A minibinder for a Helicobacter TfoX domain

A phenylalanine on a loop, between a methionine and a glycine, was the landmark of this site on the TfoX N-terminal domain-containing protein from Helicobacter. The binder was a helical miniprotein of 66 residues.

Target sequence: MASSEAFKDFVLERLEQCAREYLNGAFAFSALKMFGEYCVYISEFGNLESQRSKKVLFLLCDEQVFIKKYEALDEVASEYEGFFALGFPFVGAREHYILDIENLELLAKIVQSTLPYLPTPKSKNTHQSKRAKARKPNLLEQ

Starting binder: NDEEFIRNSGLKNKEEWRKAIFLLLKKLGKEMGIPESEYLYVDSKSSLRKFFSKYGLDDFFEVLFN

Co-folded model of the target and the binder:
């Protein structure tokens, strides 16, 4: 089980193109390597505070793009048959959607539909005396 | 609480869930230099959340398990 750096770069590039073409360039994306896989984050473009509280958007596992099965995505998934599958990013995790990210307009809908529901980092404000961007030592940074 | 949490993973019981979680945590621990003793006792939603929280991975826990 692994995702290559090339796959991660491809996904980030698709997201960046998506944001430029469909989301008014409003978002920035980054990735963190974990367990031979990647976590992809979203933040506001050019906003330092947003970057310090960036939110998990996707998990990249086994060369596939996973997003938590948010209820807000169920209608989108039914409309775009063939672009959503179901699976588990790790054995023991909850069910996720597996995404085909070929369609950039759809990718924009996915980002917009899920953005209100992405988990907010809990420890950011309680650790302001520490540098927040060094919160995850020893993990490969994007 | 734990029974529902475990069922959401598609696994039939706590024993199978615990085995799956141990393998995941072993992979994480190997990459992060965390000794096995730190996660050998993880056997519940609460202890799993505490483990992830200790290493600043709260958001990851929420996405993966909640």
């Amino acid at each position: 089980m692994a995702s290559s750096e090339a796959f991660k770069d491809f996904v980030l590039e698709r997201l960046e193109q998506c944001a430029r073409e469909y989301l008014n360039g409003a978002f920035a994306f980054s990735a963190l390597k974990m367990f031979g896989e990647y976590c992809v984050y979203i933040s506001e473009f050019g906003n330092l505070e947003s970057q310090r509280s960036k939110k998990v958007l996707f998990l990249l596992c086994d060369e596939q793009v996973f997003i938590k099965k948010y209820e807000a995505l169920d209608e989108v998934a039914s409309e775009y048959e063939g672009f959503f599958a179901l699976g588990f990013p790790f054995v023991g995790a909850r069910e996720h959607y597996i995404l085909d990210i070929e369609n950039l307009e759809l990718l924009a809908k996915i980002v917009q539909s899920t953005l209100p529901y992405l988990p907010t980092p809990k420890s950011k404000n309680t650790h302001q005396s520490k540098r927040a961007k060094a919160r995850k030592p020893n993990l490969l940074e994007q | 609480n734990d029974e529902e949490f475990i069922r959401n993973s598609g696994l039939k019981n706590k024993e199978e869930w615990r085995k799956a979680i141990f393998l995941l945590l072993k992979k994480l621990g190997k990459e992060m230099g965390i000794p096995e003793s730190e996660y050998l006792y993880v056997d519940s939603k609460s202890s799993l959340r505490k483990f992830f929280s200790k290493y600043g991975l709260d958001d990851f826990f929420e996405v993966l398990f909640n």

Every structure and outcome here came from computation, and none was measured at the bench.

That landmark was the target's Phe35. At the start, the binder's second helix lay against it and against a second target loop, running from Phe88 to Glu95. The binder's fourth helix also met that second loop and reached across to the target's Met34, Leu59 and Pro119. Each candidate was made from the best design so far and compared with it.

Candidate 1. We begin in the binder's second helix, with alanine 20 to leucine. The alanine had rested against the target's Val91. According to the structural model, the mutation greatly decreased binding. No reliable bound arrangement emerged, so there were no new contacts to inspect. Perhaps the space beside Val91 admitted a methyl group but little more.

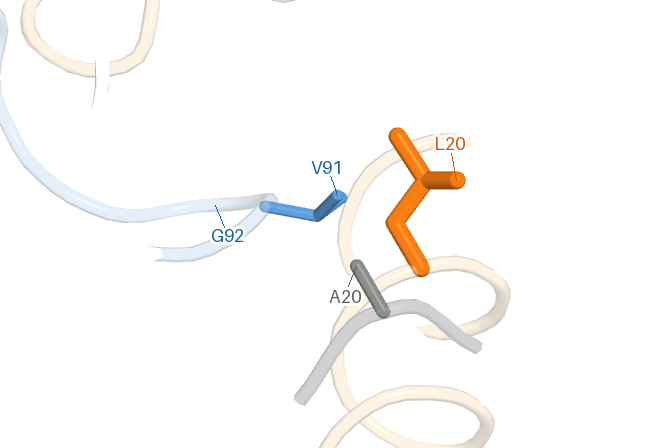
Alanine 20 to leucine near the target's Val91 and Gly92, with the old side chain gray, the new one orange and target residues blue. Dashes in these pictures mark polar contacts in a single prediction; some don't hold up in repeat predictions, and the text doesn't count them.

Candidate 2. Two binder mutations came together: asparagine 8 to glutamine in the first helix, and glycine 33 to asparagine in a loop. Asn8 had only grazed the target's Phe88, Ala93, Arg94 and Glu95, while Gly33 had no lasting contact. The bottom line was improved predicted binding, and both were carried forward. Gln8 settled against the target's Arg94, Asn33 stayed clear, and the binder's Phe52 and Leu64 picked up the target's Phe35. Glutamine's extra reach may have helped, but neither mutation was tested alone.

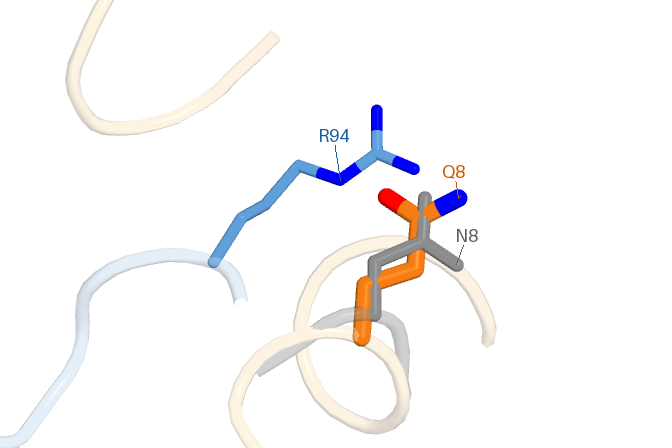
Asparagine 8 to glutamine, beside the target's Arg94.

Candidate 3. In the fourth helix came leucine 64 to tyrosine. The leucine had nestled among the target's Phe35, Leu59, Phe90 and Ala93, with a backbone hydrogen bond to Arg94. One would expect this variant to bind far more weakly than the best design so far. Tyrosine kept the backbone bond but lost Phe35 and Ala93, and the binder's Ile21 and Leu24 left the target's Gly92 and Phe35, respectively. The ring was probably too bulky for this hydrophobic pocket.

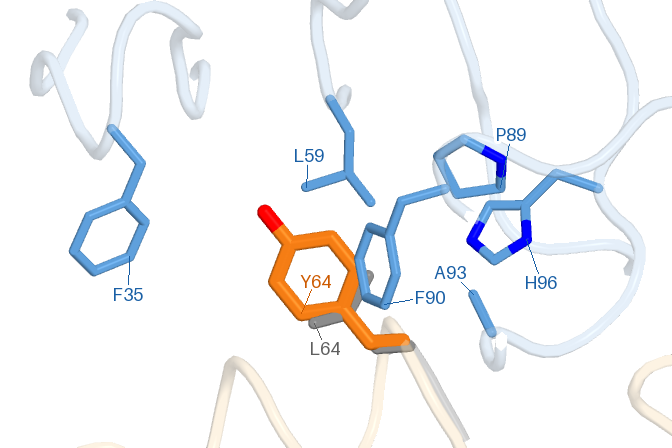
Leucine 64 to tyrosine, among the target's Phe35, Leu59, Phe90 and Ala93.

Candidate 4. Two positions back was glutamate 62 to tryptophan. The glutamate had touched the target's Pro119 and hydrogen-bonded through its backbone to Lys68. Our model estimated that the mutation diminished binding. Tryptophan spread over the target's Lys68, Tyr70 and Pro119, and the backbone bond to Lys68 passed to the binder's Asn66. However, the binder's Phe52 and Leu64 both lost the target's Phe35, suggesting that the large ring was accommodated at the expense of central packing.

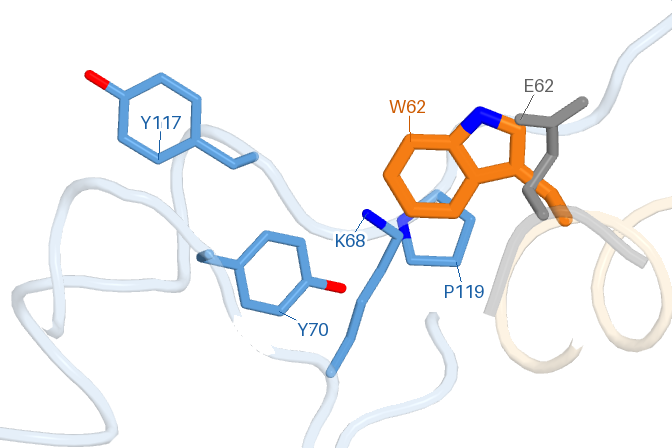
Glutamate 62 to tryptophan, with the target's Lys68, Tyr70, Tyr117 and Pro119.

Candidate 5. In the same helix came phenylalanine 60 to isoleucine. The ring had lain against the target's Met34, Cys39, Tyr41 and Val56. The predicted outcome for engagement of the target was an improvement, and Ile60 was kept. It touched the target's Met34 and Phe35, while the binder's Asp59 reached the target's Val56 and the binder's Trp17 hydrogen-bonded to the backbone of the target's Gly92. A compact, branched side chain may have seated the helix better, even while covering less of the target itself.

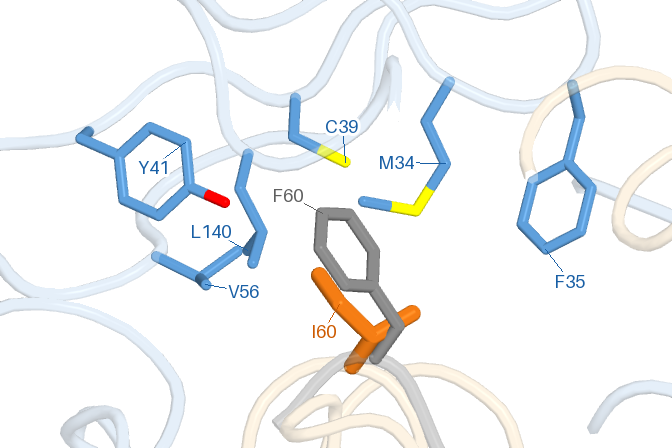
Phenylalanine 60 to isoleucine, near the target's Met34, Phe35, Cys39, Tyr41 and Val56.

Candidate 6. Back in the second helix, a charge was reversed: glutamate 31 to arginine. The glutamate had leaned on the target's Met34 and Phe35 and hydrogen-bonded to the backbone of Phe35 and Gly36. In the structural model, the mutation decreased binding. Arginine left that loop for a salt bridge with the target's Glu141, and the binder's Phe52 lost Phe35. A carboxylate can accept hydrogen bonds from backbone amides, which arginine's side chain cannot, and the new bridge apparently did not compensate.

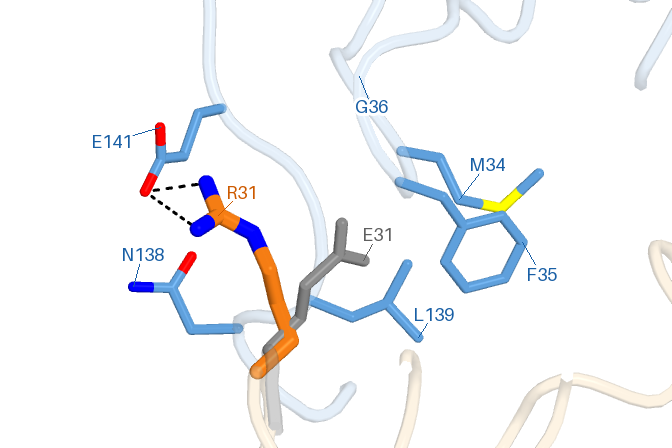
Glutamate 31 to arginine, with the target's Met34, Phe35, Gly36 and Glu141.

Candidate 7. Serine 9 to alanine was paired with isoleucine 60 to leucine. The serine had touched the target's Gly92, and the isoleucine its Met34 and Phe35. The net result was poorer predicted binding. Ala9 still met Gly92, but Leu60 retained only Met34. The binder shifted, losing its Leu11 contact with the target's Val91 and its hydrogen bonds to the target's Gly36 and Gly92. The different branching at position 60 could have mattered, although the serine's missing hydroxyl could not be ruled out.

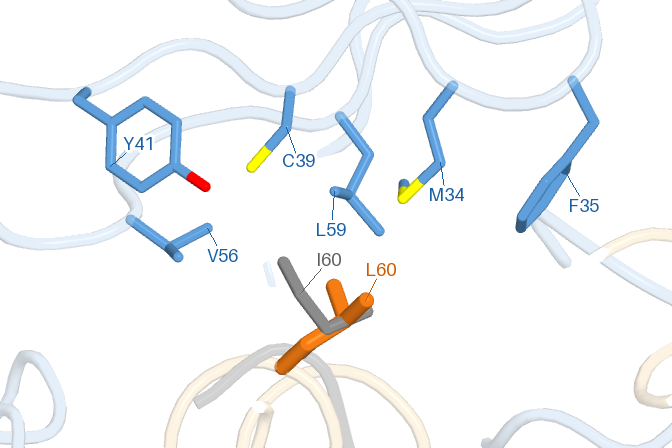
Isoleucine 60 to leucine, near the target's Met34, Phe35, Val56 and Leu59.

Candidate 8. The third helix supplied phenylalanine 52 to asparagine. This binder ring had packed against the target's Phe35. One would expect the variant to bind much more weakly than the best design so far. The model could not place the binder with any confidence. A small polar amide is a poor substitute for an aromatic ring, and it may have undermined both the cover over Phe35 and the binder's own core.

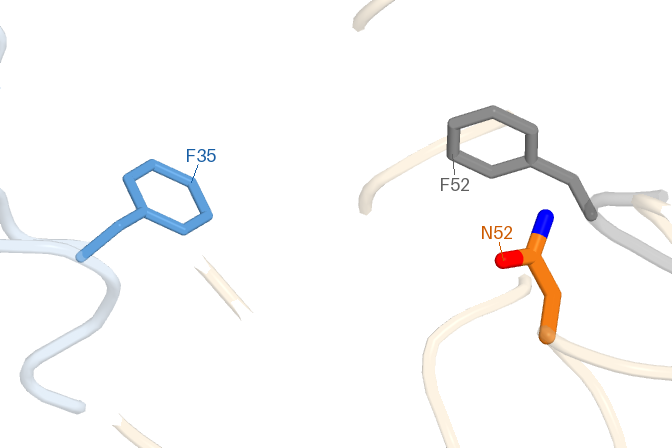
Phenylalanine 52 to asparagine, beside the target's Phe35.

Candidate 9. The fourth helix took both leucine 57 to asparagine and phenylalanine 65 to tyrosine. The leucine had just brushed the target's Met34, and the phenylalanine had rested on Gly92 and Ala93. Our model estimated that the pair sharply diminished binding. Asn57 hydrogen-bonded to the target's Tyr41 and Tyr65 kept the old ring's partners, but the binder moved. It gained packing on the target's Phe35 and Phe90, while its Leu11, Trp17 and Ile21 lost their hold on the target's Val91 and Gly92. Either added polar group might have disturbed the binder's helical packing.

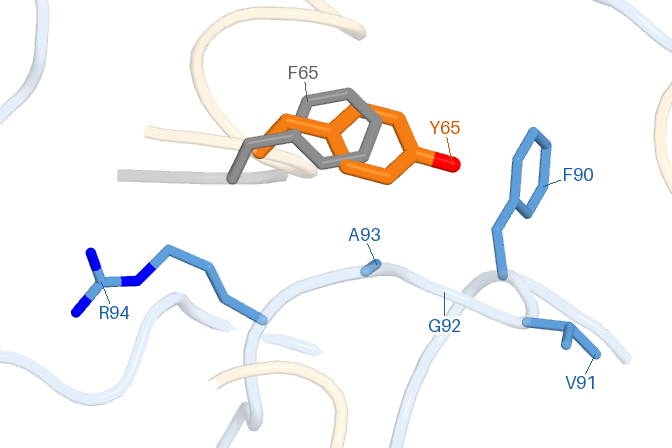
Phenylalanine 65 to tyrosine, along the target's loop from Phe90 to Arg94.

Candidate 10. We return to the first helix for glutamine 8 to arginine. The glutamine had lain against the target's Arg94. The predicted outcome for engagement of the target was essentially no change, so Gln8 stayed. Arginine preserved the contact despite bringing two positive charges together. Perhaps its packing offset the repulsion, or water could screen the charges.

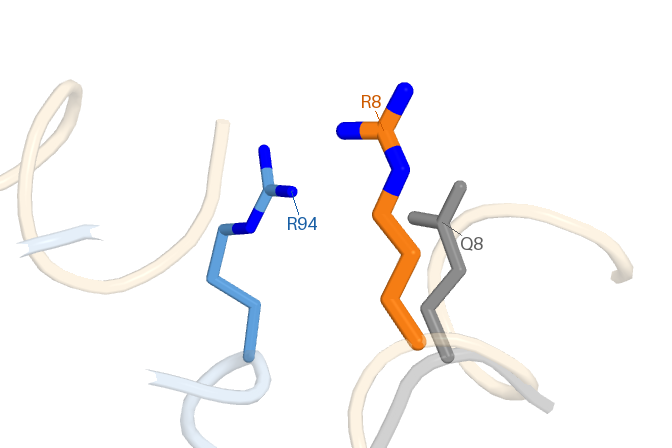
Glutamine 8 to arginine, next to the target's Arg94.

Candidate 11. Neighbors in the second helix changed together: glutamate 31 to aspartate and methionine 32 to glutamate. Glu31 had been bonded to the backbone of the target's Phe35 and Gly36, and Met32 had touched the target's Pro137. According to the structural model, binding was about the same, and neither was kept. The shorter Asp31 only skimmed the loop, Glu32 found no stable partner, and the binder's Trp17 lost its bond to the target's Gly92. The contacts did not explain why these losses cost so little.

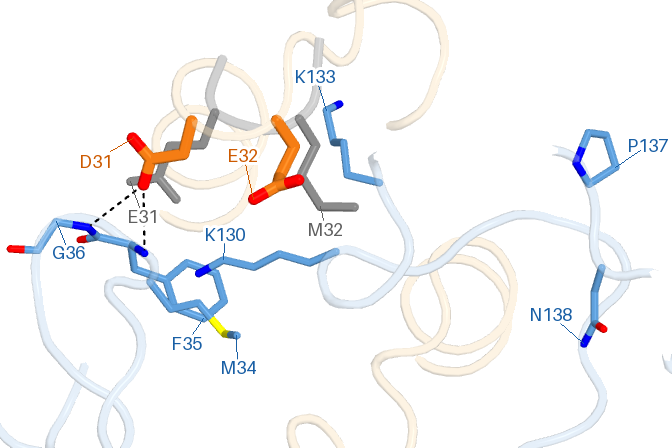
Glutamate 31 to aspartate and methionine 32 to glutamate, near the target's Met34, Phe35, Gly36 and Pro137.

Candidate 12. Next was glutamate 62 to tyrosine, where the glutamate still touched the target's Pro119 and made its backbone bond to Lys68. In short, predicted binding improved, and Tyr62 was carried forward. The ring packed against Lys68 and Pro119, and the binder's Asn66 took over the bond to Lys68, although some contacts with the target's Val56 and Gly92 lapsed. Aromatic faces suit proline rings and the hydrocarbon part of lysine. Unlike tryptophan, tyrosine seemed small enough to use them without disturbing the packing on the target's Phe35.

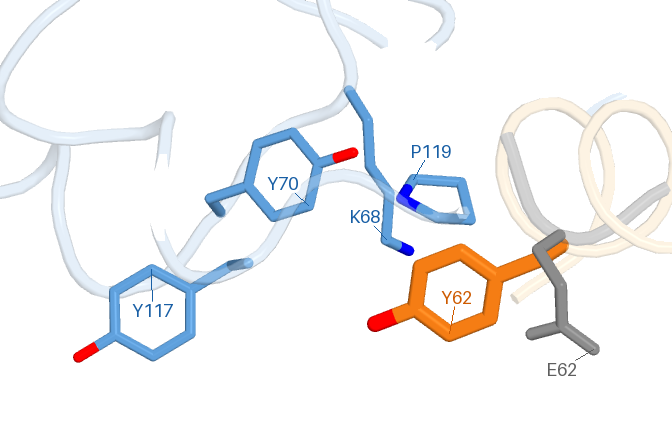
Glutamate 62 to tyrosine, with the target's Lys68, Tyr70, Tyr117 and Pro119.

Candidate 13. Then came glutamate 31 to isoleucine, again replacing the side chain that both packed and hydrogen-bonded at the target's Phe35 loop. One would expect this variant to bind more weakly than the best design so far. Isoleucine touched Phe35 but lost Met34 and could make no side-chain hydrogen bonds. New binder contacts with the target's Val56, Gly92 and Lys122 did not make up the difference. Taken with the arginine and aspartate results, this suggested a preference for an acidic group here.

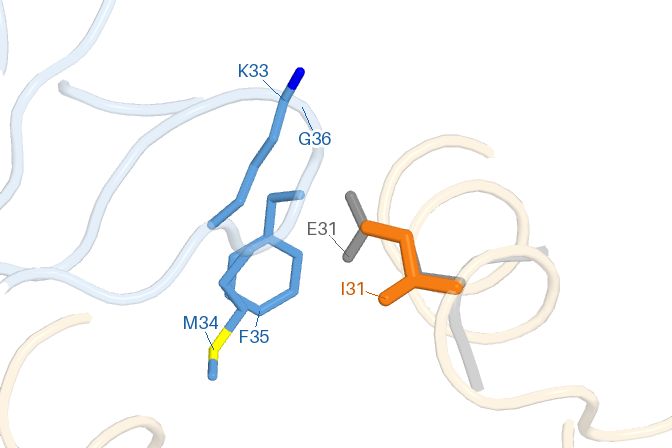
Glutamate 31 to isoleucine, beside the target's Lys33, Met34, Phe35 and Gly36.

Candidate 14. Glutamate 31 to aspartate now came with phenylalanine 52 to tryptophan. Both old side chains had touched the target's Phe35, and the glutamate had also bonded to the loop's backbone. Our model estimated that the pair diminished binding. Asp31 retained a bond to Phe35 but not Gly36, and Trp52 still touched Phe35, while the binder's Ile60 and Leu64 lost it. Crowding by tryptophan was plausible, since aspartate had been tolerated in another pairing, but neither mutation was isolated.

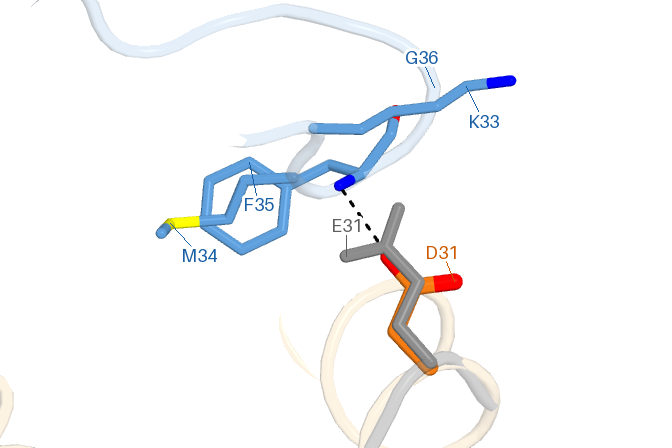
Glutamate 31 to aspartate, beside the target's Lys33, Met34, Phe35 and Gly36.

Candidate 15. A turn earlier in the second helix was leucine 28 to phenylalanine. The leucine, too, had packed against the target's Phe35. The predicted outcome for engagement of the target was a loss. The new ring kept that contact, but the binder's Leu64 gave up Phe35 and picked up the target's Pro89. Extra bulk on one side of Phe35 probably displaced a partner on another.

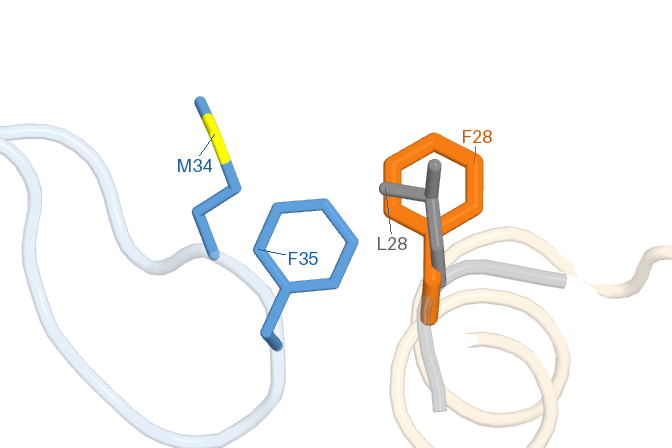
Leucine 28 to phenylalanine, against the target's Met34 and Phe35.

Candidate 16. The mutation here was leucine 64 to phenylalanine, in the pocket formed by the target's Phe35, Leu59, Phe90 and Ala93. According to the structural model, it greatly decreased binding. The ring kept the backbone bond to the target's Arg94 but lost Ala93, while the binder's Ile21 left the target's Gly92 and its Ile60 left Phe35. Because tyrosine had fared similarly, the likely trouble was the ring's size and shape more than any hydroxyl.

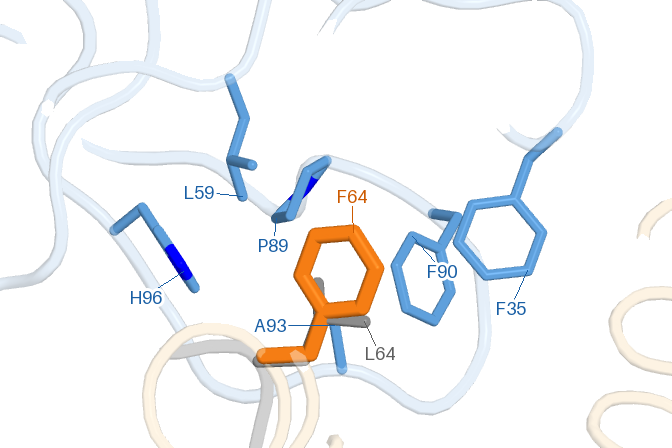
Leucine 64 to phenylalanine, among the target's Phe35, Leu59, Phe90 and Ala93.

The best design overall was candidate 12, which carried Gln8, Asn33, Ile60 and Tyr62. Its interface was modelled with confidence, and it was predicted to bind far better than the starting design.

Final binder: NDEEFIRQSGLKNKEEWRKAIFLLLKKLGKEMNIPESEYLYVDSKSSLRKFFSKYGLDDIFYVLFN

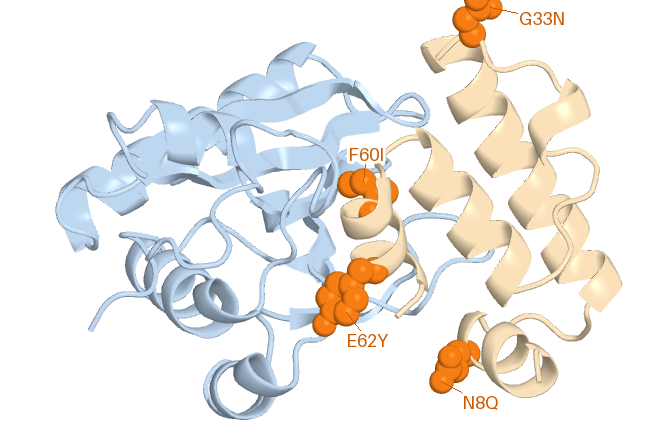
The final complex, with the target pale blue, the binder pale orange and the side chains that differ from the start shown as orange spheres.

So what did this target want? The predictions favored a close-fitting hydrophobic collar around its Phe35, supplied by the binder's Leu24, Leu28, Phe52, Ile60 and Leu64. They favored leucine over aromatic rings at 28 and especially 64, isoleucine over phenylalanine at 60, and keeping phenylalanine at 52. Beside that collar, they favored an acidic residue at binder position 31, where glutamate could reach the backbone of the target's Phe35 and Gly36.

Along the target's second loop, the predictions favored a small alanine at binder position 20, facing Val91. The best design also kept the binder's Ile21 on the target's Gly92, and backbone hydrogen bonds from its last residues to the target's Lys68, Arg94 and His96. Toward the edges, tyrosine was favored at binder position 62, against the target's Lys68 and Pro119, while position 8 accepted either glutamine or arginine.

The things to avoid, by these predictions, were extra bulk around the target's Phe35 or Val91, a small polar residue at binder position 52, tryptophan at 62, and a new salt bridge or hydrogen bond gained at the cost of the hold on either loop.